Fitting an antibody to a DUF4176 domain-containing protein

An arginine sits on a strand of this target, a DUF4176 domain-containing protein from Clostridium. Its side chain offers both a charged tip and a long stem to pack against, and a lysine and a run of hydrophobic residues flank it.

The target sequence is: MVKLLPLGSVVIIDTEKSEKILIVGRLVRKDIDSNVFDYCGVRAPLGLNGEELVMFNHEDVKRLMFVGFQDEDELVYSATITKQREDVKKNNTKY

The binder, an antibody Fv, starts as: VH: QVQLQESGPGLVKPSQTLSLTCSFSGFSLSNVAYEVGWIRQPSGKGLEWLAYIAGYDINGYNPSLKSRLTISKDTSKNQVSLKITSVTAADTAVYFCARTSDLNFDYWGQGTLVTVSS VL: DIQMTQSTSSLSASVGDRVTITCRASQRISNDLAWYQQKPGKAVKLLIYYASNLRSGVPSRFSGSGSGTDYTLTISSLQQEDFATYFCQQSYSTAYTFGQGTKLEIK

Structure prediction before any mutation:
């Protein structure tokens, strides 16, 4: 069972670029017809700046720079998301 | 008190899989601030980074070797393992494991020699 | 990959000398550079991180400087125990690379 990173985590997904991605969403899709991605993010430190969100999966993460904030609400929601991700992978179901 | 120790087979035949284990003490990978990596040094040559493993099972690999490498951990045993498939004489080296907490390898093992020979 | 070049492979100096070892990156690395000391039979030691920060427990005669592509390790007054090979390492990219090393020989 793959545990997804908390929101606010900072990662690198491209070994040729050192650009950091701030995770702002989990289990997201571009549109109704696309596959579900594990994450979406924005480039740190720029943040939301009108550029398109970066969509990627857990296996695309090459470097973990920072683990985001974890409180009781995050722990509860993380368990929910982990099960939802497992169901999407098992049943090949779009969100 | 932070200590790391490599163990390996010493001798491996070409085309086989090389398996290495790093056993460590004085820290735990349950603390996501810490990571463990592998570095190798062929005789008389420089250091070459191979892989690291971090929290959330996030792995980094040297791109030139990625297809042959697999890193894994057993957090409860304080162990990290590296496999290198399809070895050749070019994989003969001293293999080190080392801890990093901010991209700096602050504690290293003594190294273990692995020779690839028929 | 980012190539790290230490132009001097071997360097001889006397105890008490000031020694400078250089490291050049093939592109700018934003001070994401570390220096390591390797002695035969001993574990590799981290000396300097983030180009200029001295690791706790490392003698103050060691210092690091530089920026952009050019970085240096300086030993202000060489001691007998400083005989070793010194490596730089960049951590700017996730394909970490080391310089080929500079062996310091003490006369």
């Amino acid at each position: 069972m793959v545990k997804l990173l908390p929101l606010g985590s900072v990662v690198i997904i491209d070994t040729e670029k050192s650009e950091k991605i701030l995770i702002v969403g989990r289990l997201v899709r571009k549109d109704i017809d696309s596959n579900v991605f594990d994450y979406c993010g924005v480039r740190a430190p720029l943040g939301l700046n009108g550029e398109e969100l970066v969509m990627f999966n857990h296996e695309d993460v090459k470097r973990l720079m920072f683990v985001g904030f974890q409180d009781e609400d995050e722990l509860v929601y993380s368990a929910t998301i982990t099960k939802q991700r497992e169901d999407v992978k098992k049943n090949n179901t779009k969100y | 008190q932070v200590q790391l120790q490599e163990s390996g087979p010493g001798l491996v035949k070409p085309s086989q899989t090389l398996s290495l284990t790093c056993s460590f003490s004085g820290f735990s990978l349950s603390n996501v601030a810490y990571e463990v990596g592998w570095i190798r040094q062929p005789s008389g040559k420089g250091l070459e980074w191979l892989a690291y493993i971090a929290g959330y099972d996030i792995n980094g690999y040297n791109p030139s070797l990625k297809s042959r490498l697999t890193i894994s951990k057993d957090t409860s045993k304080n162990q990290v393992s590296l496999k290198i498939t399809s070895v050749t004489a070019a994989d003969t080296a001293v293999y080190f494991c080392a801890r990093t907490s901010d991209l700096n390898f602050d504690y290293w093992g003594q190294g273990t020699l692995v020779t690839v020979s028929s | 990959d980012i190539q790290m070049t230490q132009s001097t492979s071997s360097l001889s100096a006397s105890v008490g000398d000031r020694v400078t070892i250089t490291c050049r990156a093939s592109q700018r690395i934003s001070n994401d550079l570390a220096w390591y000391q390797q002695k035969p039979g001993k574990a590799v030691k981290l000396l300097i991180y983030y180009a200029s920060n001295l690791r706790s427990g490392v003698p103050s005669r060691f210092s690091g400087s530089g920026s952009g592509t050019d970085y240096t390790l300086t030993i202000s007054s060489l001691q007998q125990e400083d005989f070793a090979t010194y490596f730089c390492q960049q951590s700017y990219s996730t394909a970490y690379t080391f310089g080929q090393g500079t062996k310091l020989e003490i006369k």

Binder residues carry HC or LC for the heavy or light chain, and unprefixed residues belong to the target. Numbering is sequential along each chain. All structures and outcomes here are computed predictions, with no experimental confirmation. Each step makes substitutions in the reference, the best design so far.

HC Y56 lies against K3, L4, L5, P6 and V67, with a backbone hydrogen bond to target H58. What is the likely effect of HC Y56F? Likely no real change, so the reference stays. Phenylalanine keeps these contacts, suggesting that the hydroxyl adds little, although two polar links to R63 disappear elsewhere.

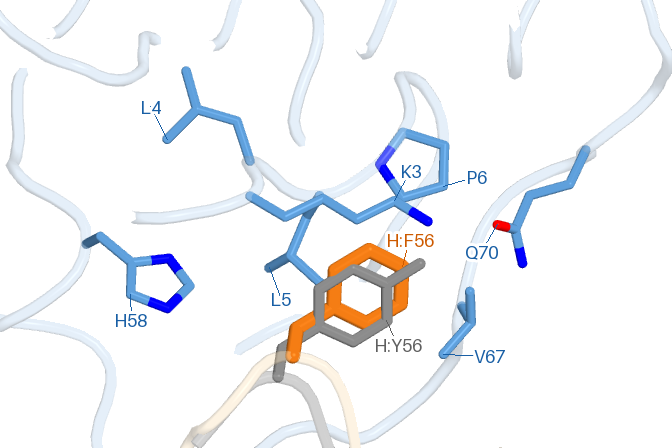
HC Y56F near K3, L5, P6 and V67, with the old side chain gray, the new one orange and target residues blue. Only one of the repeated predictions is pictured each time, with dashes for its possible hydrogen bonds; the text follows the consensus of the predictions, so the two can differ.

Nearby, HC I58 nestles among target L5, H58, V61 and L64. If HC I58L were built together with HC Y56N, would it beat the reference? Probably not; it would fall far short. No reliable pose emerges. Losing the ring, reshaping its neighbor or both could be responsible.

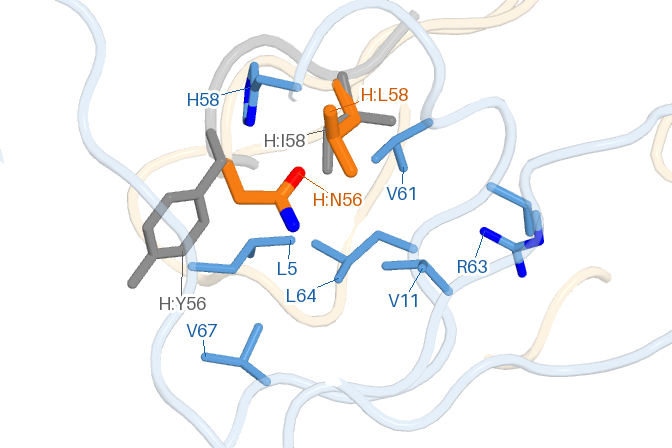
HC Y56N and I58L, laid onto the earlier pose near L5, V61 and L64.

HC N59, next to that isoleucine, only grazes V61. Does HC I58M with HC N59D strengthen or weaken the complex? It is predicted to weaken it greatly, leaving the binder's placement uncertain. A flexible methionine or a new charge may suit this hydrophobic patch poorly.

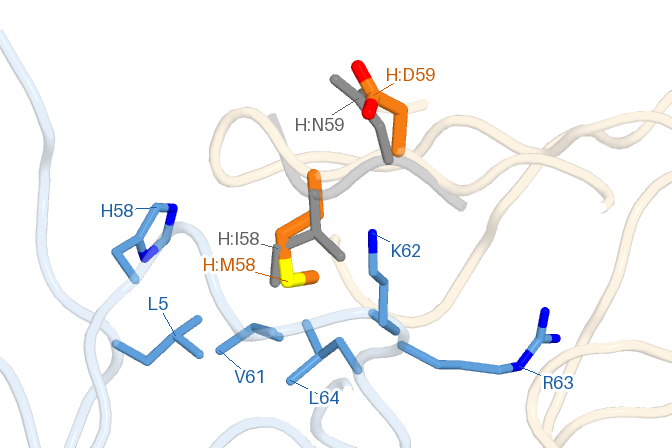
HC I58M and N59D near V61, K62 and L64.

HC Y52 hydrogen bonds to the K62 backbone and leans on R63, HC G60 has no lasting contact, and LC T94 touches I12 and R63. Do HC Y52D, HC G60D and LC T94N make a better or worse binder? Neither, by prediction, and none is kept. HC D60 forms a salt bridge with K62 and LC N94 bonds to the D14 backbone, but HC D52 loses touch with the target. Gains and losses may cancel.

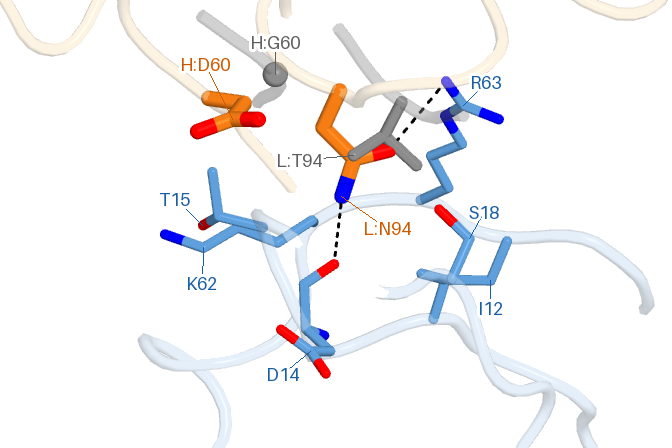
LC T94N and HC G60D near D14, K62 and R63.

What is the likely effect of HC I58L alone, in the patch around V61 and L64? Likely a large loss in binding, with no dependable pose. Leucine matches isoleucine in size but branches one carbon farther out, so the patch appears to select for shape as well as hydrophobicity.

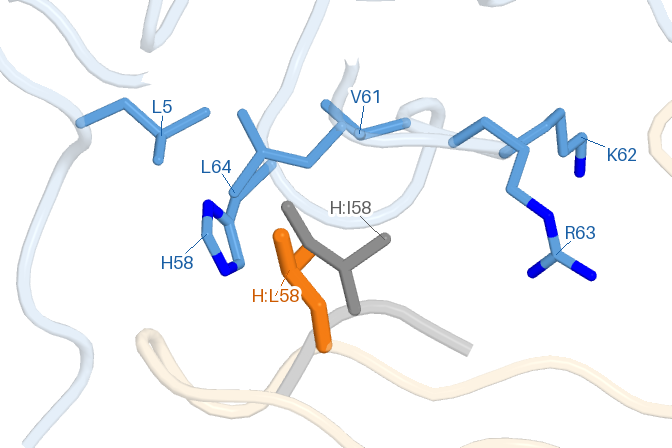
HC I58L near L5, V61 and L64.

HC V32 rests on V67, while HC Y52 meets K62 and R63. Would a variant with HC V32G and HC Y52E beat the reference? Most likely, yes, and it becomes the new reference. Glycine hardly reaches V67, but the glutamate lies along R63 and forms a salt bridge. That charge pairing may help, though the glycine could also contribute.

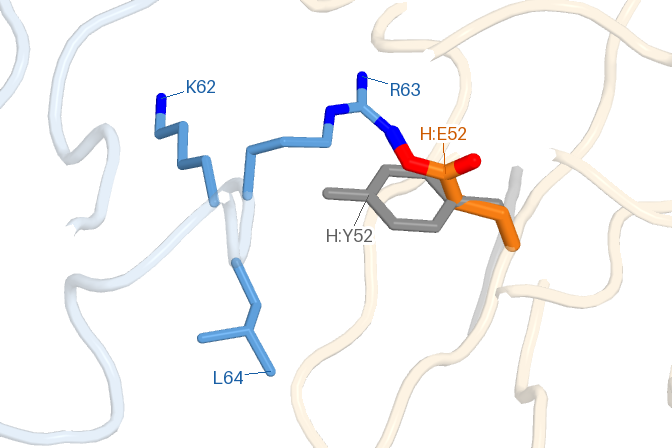
HC Y52E near K62, R63 and L64.

HC A54 touches L64, and LC Y96 both rests against and hydrogen bonds to R63. Do HC A54L and LC Y96W strengthen or weaken the complex? They weaken it sharply in the prediction, which settles on no pose. Both add bulk, so crowding at either site is plausible.

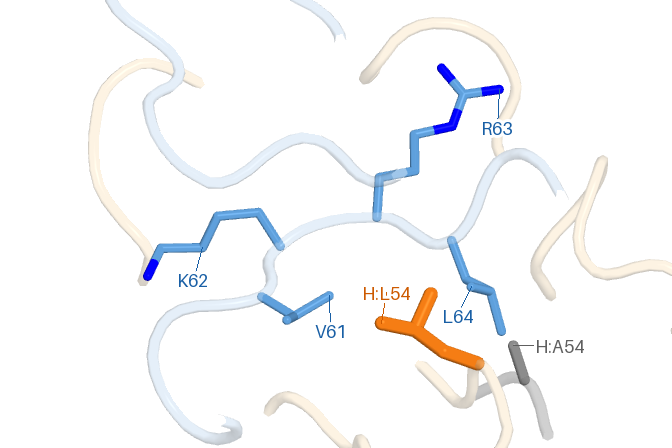
HC A54L near V61, K62, R63 and L64.

HC S30 makes no stable target contact. Does HC S30G give a better or worse binder? A better one is predicted, and it is carried forward. The glycine makes no stable contact either, but HC A33 now sits against L64, M65 and F66. Extra backbone freedom probably lets this loop, CDR-H1, settle onto the strand.

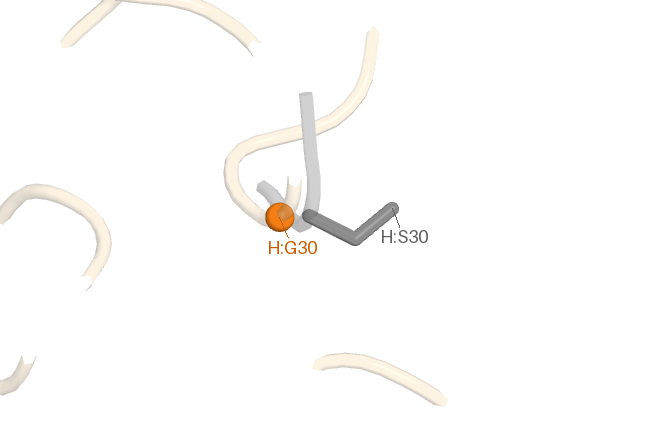
HC S30G, with no target residue close enough to draw.

HC E35 now hydrogen bonds to the L64 backbone, and HC Y56 still covers K3 through P6. What is the likely effect of HC E35F with HC Y56M? Likely a large loss in binding. Without a trustworthy pose, the missing polar group and the missing tyrosine ring are both suspects.

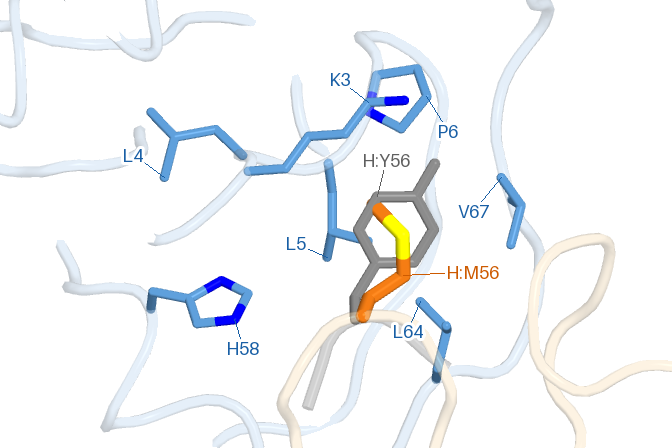
HC Y56M near K3, L4, L5 and P6.

HC I58 contacts target H58, V61 and L64, while LC S91 has a backbone hydrogen bond to S18. Would HC I58T with LC S91D outdo the reference? Probably not; it would fall far behind, with no clear placement. Threonine keeps isoleucine's branching but is smaller and polar, which may fail the patch, though the aspartate could also hurt.

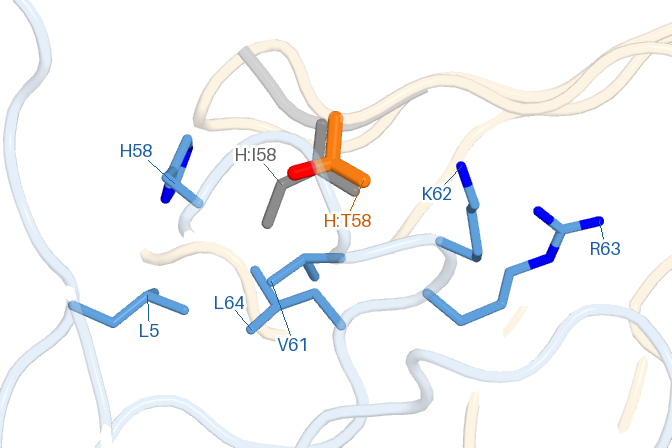
HC I58T, laid onto the earlier pose near target H58, V61 and L64.

HC N31 just brushes V67 and Q70. Does HC N31I strengthen or weaken the complex? It is predicted to do neither and is set aside. Isoleucine finds no steady partner, and there was apparently little to lose.

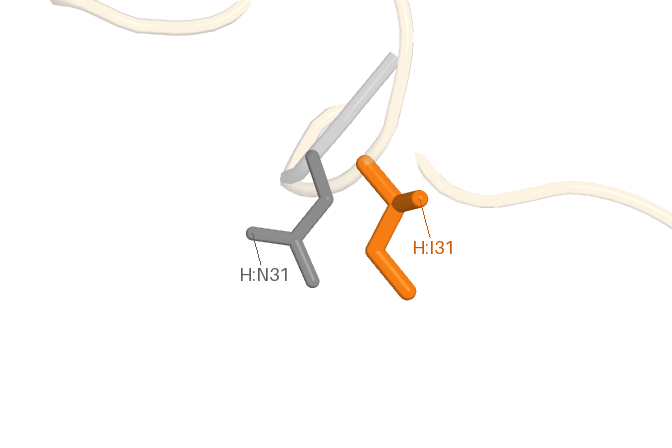
HC N31I, with no target residue within drawing range.

HC E35K reverses the charge of the glutamate bonded to the L64 backbone. Is this a better or worse binder? A worse one, as modelled. Lysine keeps that bond but brings positive charge close to R63, and HC A33 loses its hold on the strand. Repulsion plausibly outweighs the new LC contacts that appear.

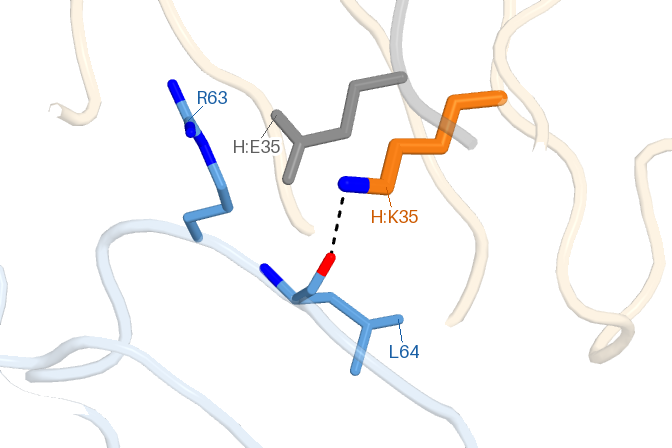
HC E35K near R63 and L64.

LC T94 touches T15 and R63, with backbone hydrogen bonds to both, while HC Y56 and HC I58 cover their hydrophobic patches. What is the likely effect of HC Y56W, HC I58Y and LC T94Q? Likely a steep loss in binding, with no credible pose. All three side chains grow, perhaps beyond the available room.

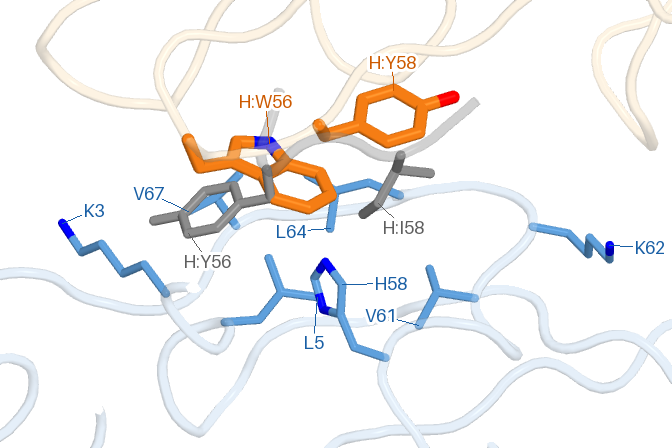
HC Y56W and I58Y near L5, V61 and L64.

HC G32 skims L64 and V67, HC E52 pairs with R63, and LC Y96 hydrogen bonds to that arginine. Would HC G32N, HC E52Y and LC Y96F beat the reference? Most likely, yes, and all three are kept. The asparagine still only skims the target, while both rings rest on R63. HC Y52 regains its bond to the K62 backbone, HC E35 takes over the salt bridge, and HC N31 reaches K3 and Q70. No single substitution can take the credit, but an acid at HC 52 seems dispensable.

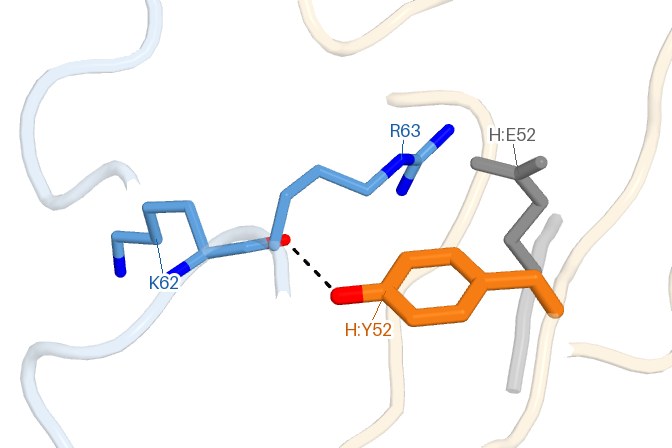
HC E52Y near K62 and R63.

With HC N31 now hydrogen bonded to K3 and touching Q70, does HC N31I strengthen or weaken the complex? Neither is predicted, so the reference stands. A backbone hydrogen bond to Q70 may offset the lost bond to K3 and the parting of HC Y56 from V67.

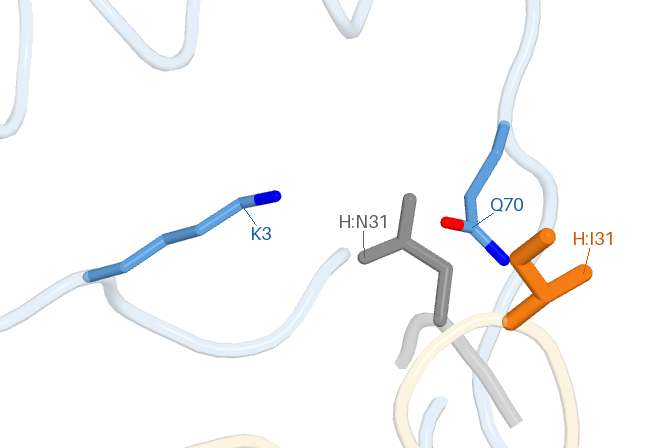
HC N31I near K3 and Q70.

LC T94 and LC F96 both press against R63. Do LC T94S and LC F96Q make a better or worse binder? Neither; predicted binding stays comparable, and they are not kept. Both new residues make only glancing contact, so this packing may be optional, or offset by a regained bond from HC E35 to the L64 backbone.

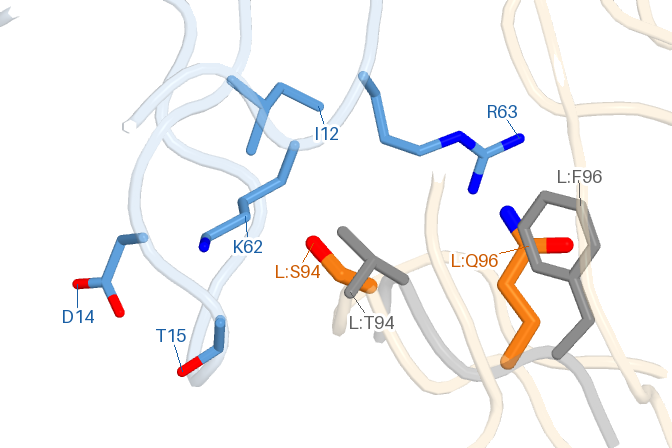
LC T94S and F96Q near D14, T15, K62 and R63.

The reference still has HC N31 on K3 and Q70, and LC F96 on R63. What is the likely effect of HC N31I with LC F96Y? Likely a gain in binding, making this the reference. Both new residues touch the target only lightly, while HC I58 gains contact with R63. Since HC N31I alone changes little, the tyrosine or the combination probably matters, though the contacts do not clearly show why.

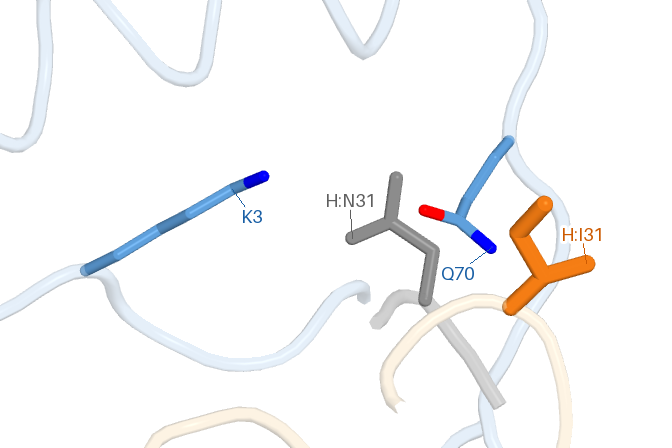
HC N31I beside K3 and Q70.

HC I31 grazes V67 and Q70, HC Y56 covers K3 through P6, and LC D32 has no steady partner. Would HC I31T, HC Y56F and LC D32K beat the reference? Probably not; they would fall short. HC T31 makes a backbone bond to Q70, HC F56 adds V67 and LC K32 bonds to S18, yet HC I58 leaves R63. The contacts do not settle the cause, though the earlier tolerance of HC Y56F points toward the other two substitutions.

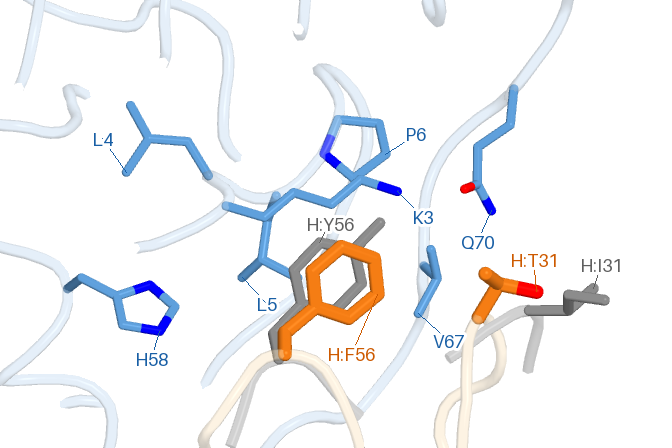
HC Y56F and I31T near K3, P6, V67 and Q70.

The best design overall comes from the step pairing HC N31I with LC F96Y: VH: QVQLQESGPGLVKPSQTLSLTCSFSGFSLGINAYEVGWIRQPSGKGLEWLAYIAGYDINGYNPSLKSRLTISKDTSKNQVSLKITSVTAADTAVYFCARTSDLNFDYWGQGTLVTVSS VL: DIQMTQSTSSLSASVGDRVTITCRASQRISNDLAWYQQKPGKAVKLLIYYASNLRSGVPSRFSGSGSGTDYTLTISSLQQEDFATYFCQQSYSTAYTFGQGTKLEIK

It is predicted to bind far better than the start, with a confidently modelled interface. Because HC Y52 and LC Y96 both return, its net substitutions are HC S30G, N31I and V32N, all in CDR-H1.

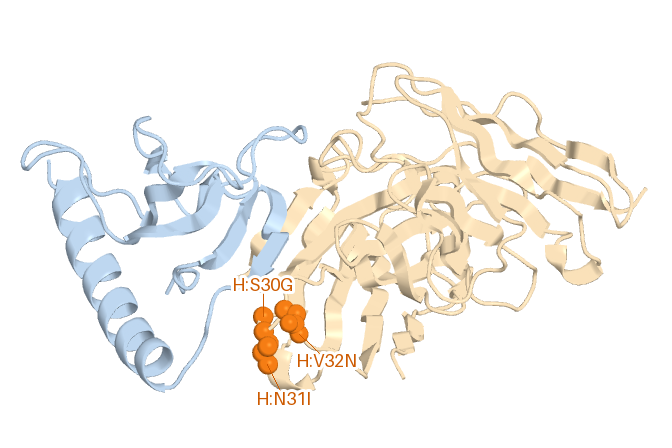
The final complex, with the target pale blue, the binder pale orange and side chains that differ from the start as orange spheres.

For this target, the predictions favor an aromatic ring, tyrosine or phenylalanine, at HC 56 over K3 through P6, and isoleucine at HC 58 against V61 and L64. They favor glycine at HC 30, apparently so that HC A33 can meet L64, M65 and F66. HC Y52 bonds to the K62 backbone, while HC L103 and LC T94 lie against R63 and LC S91 and S93 make backbone hydrogen bonds to it. Tyrosine at LC 96 is favored alongside HC I31.

The predictions argue against a positive charge at HC 35, near R63, and against replacing HC I58, even with leucine. Extra bulk at HC 54, HC 56 or LC 96 also looks risky, although that evidence comes only from combined substitutions.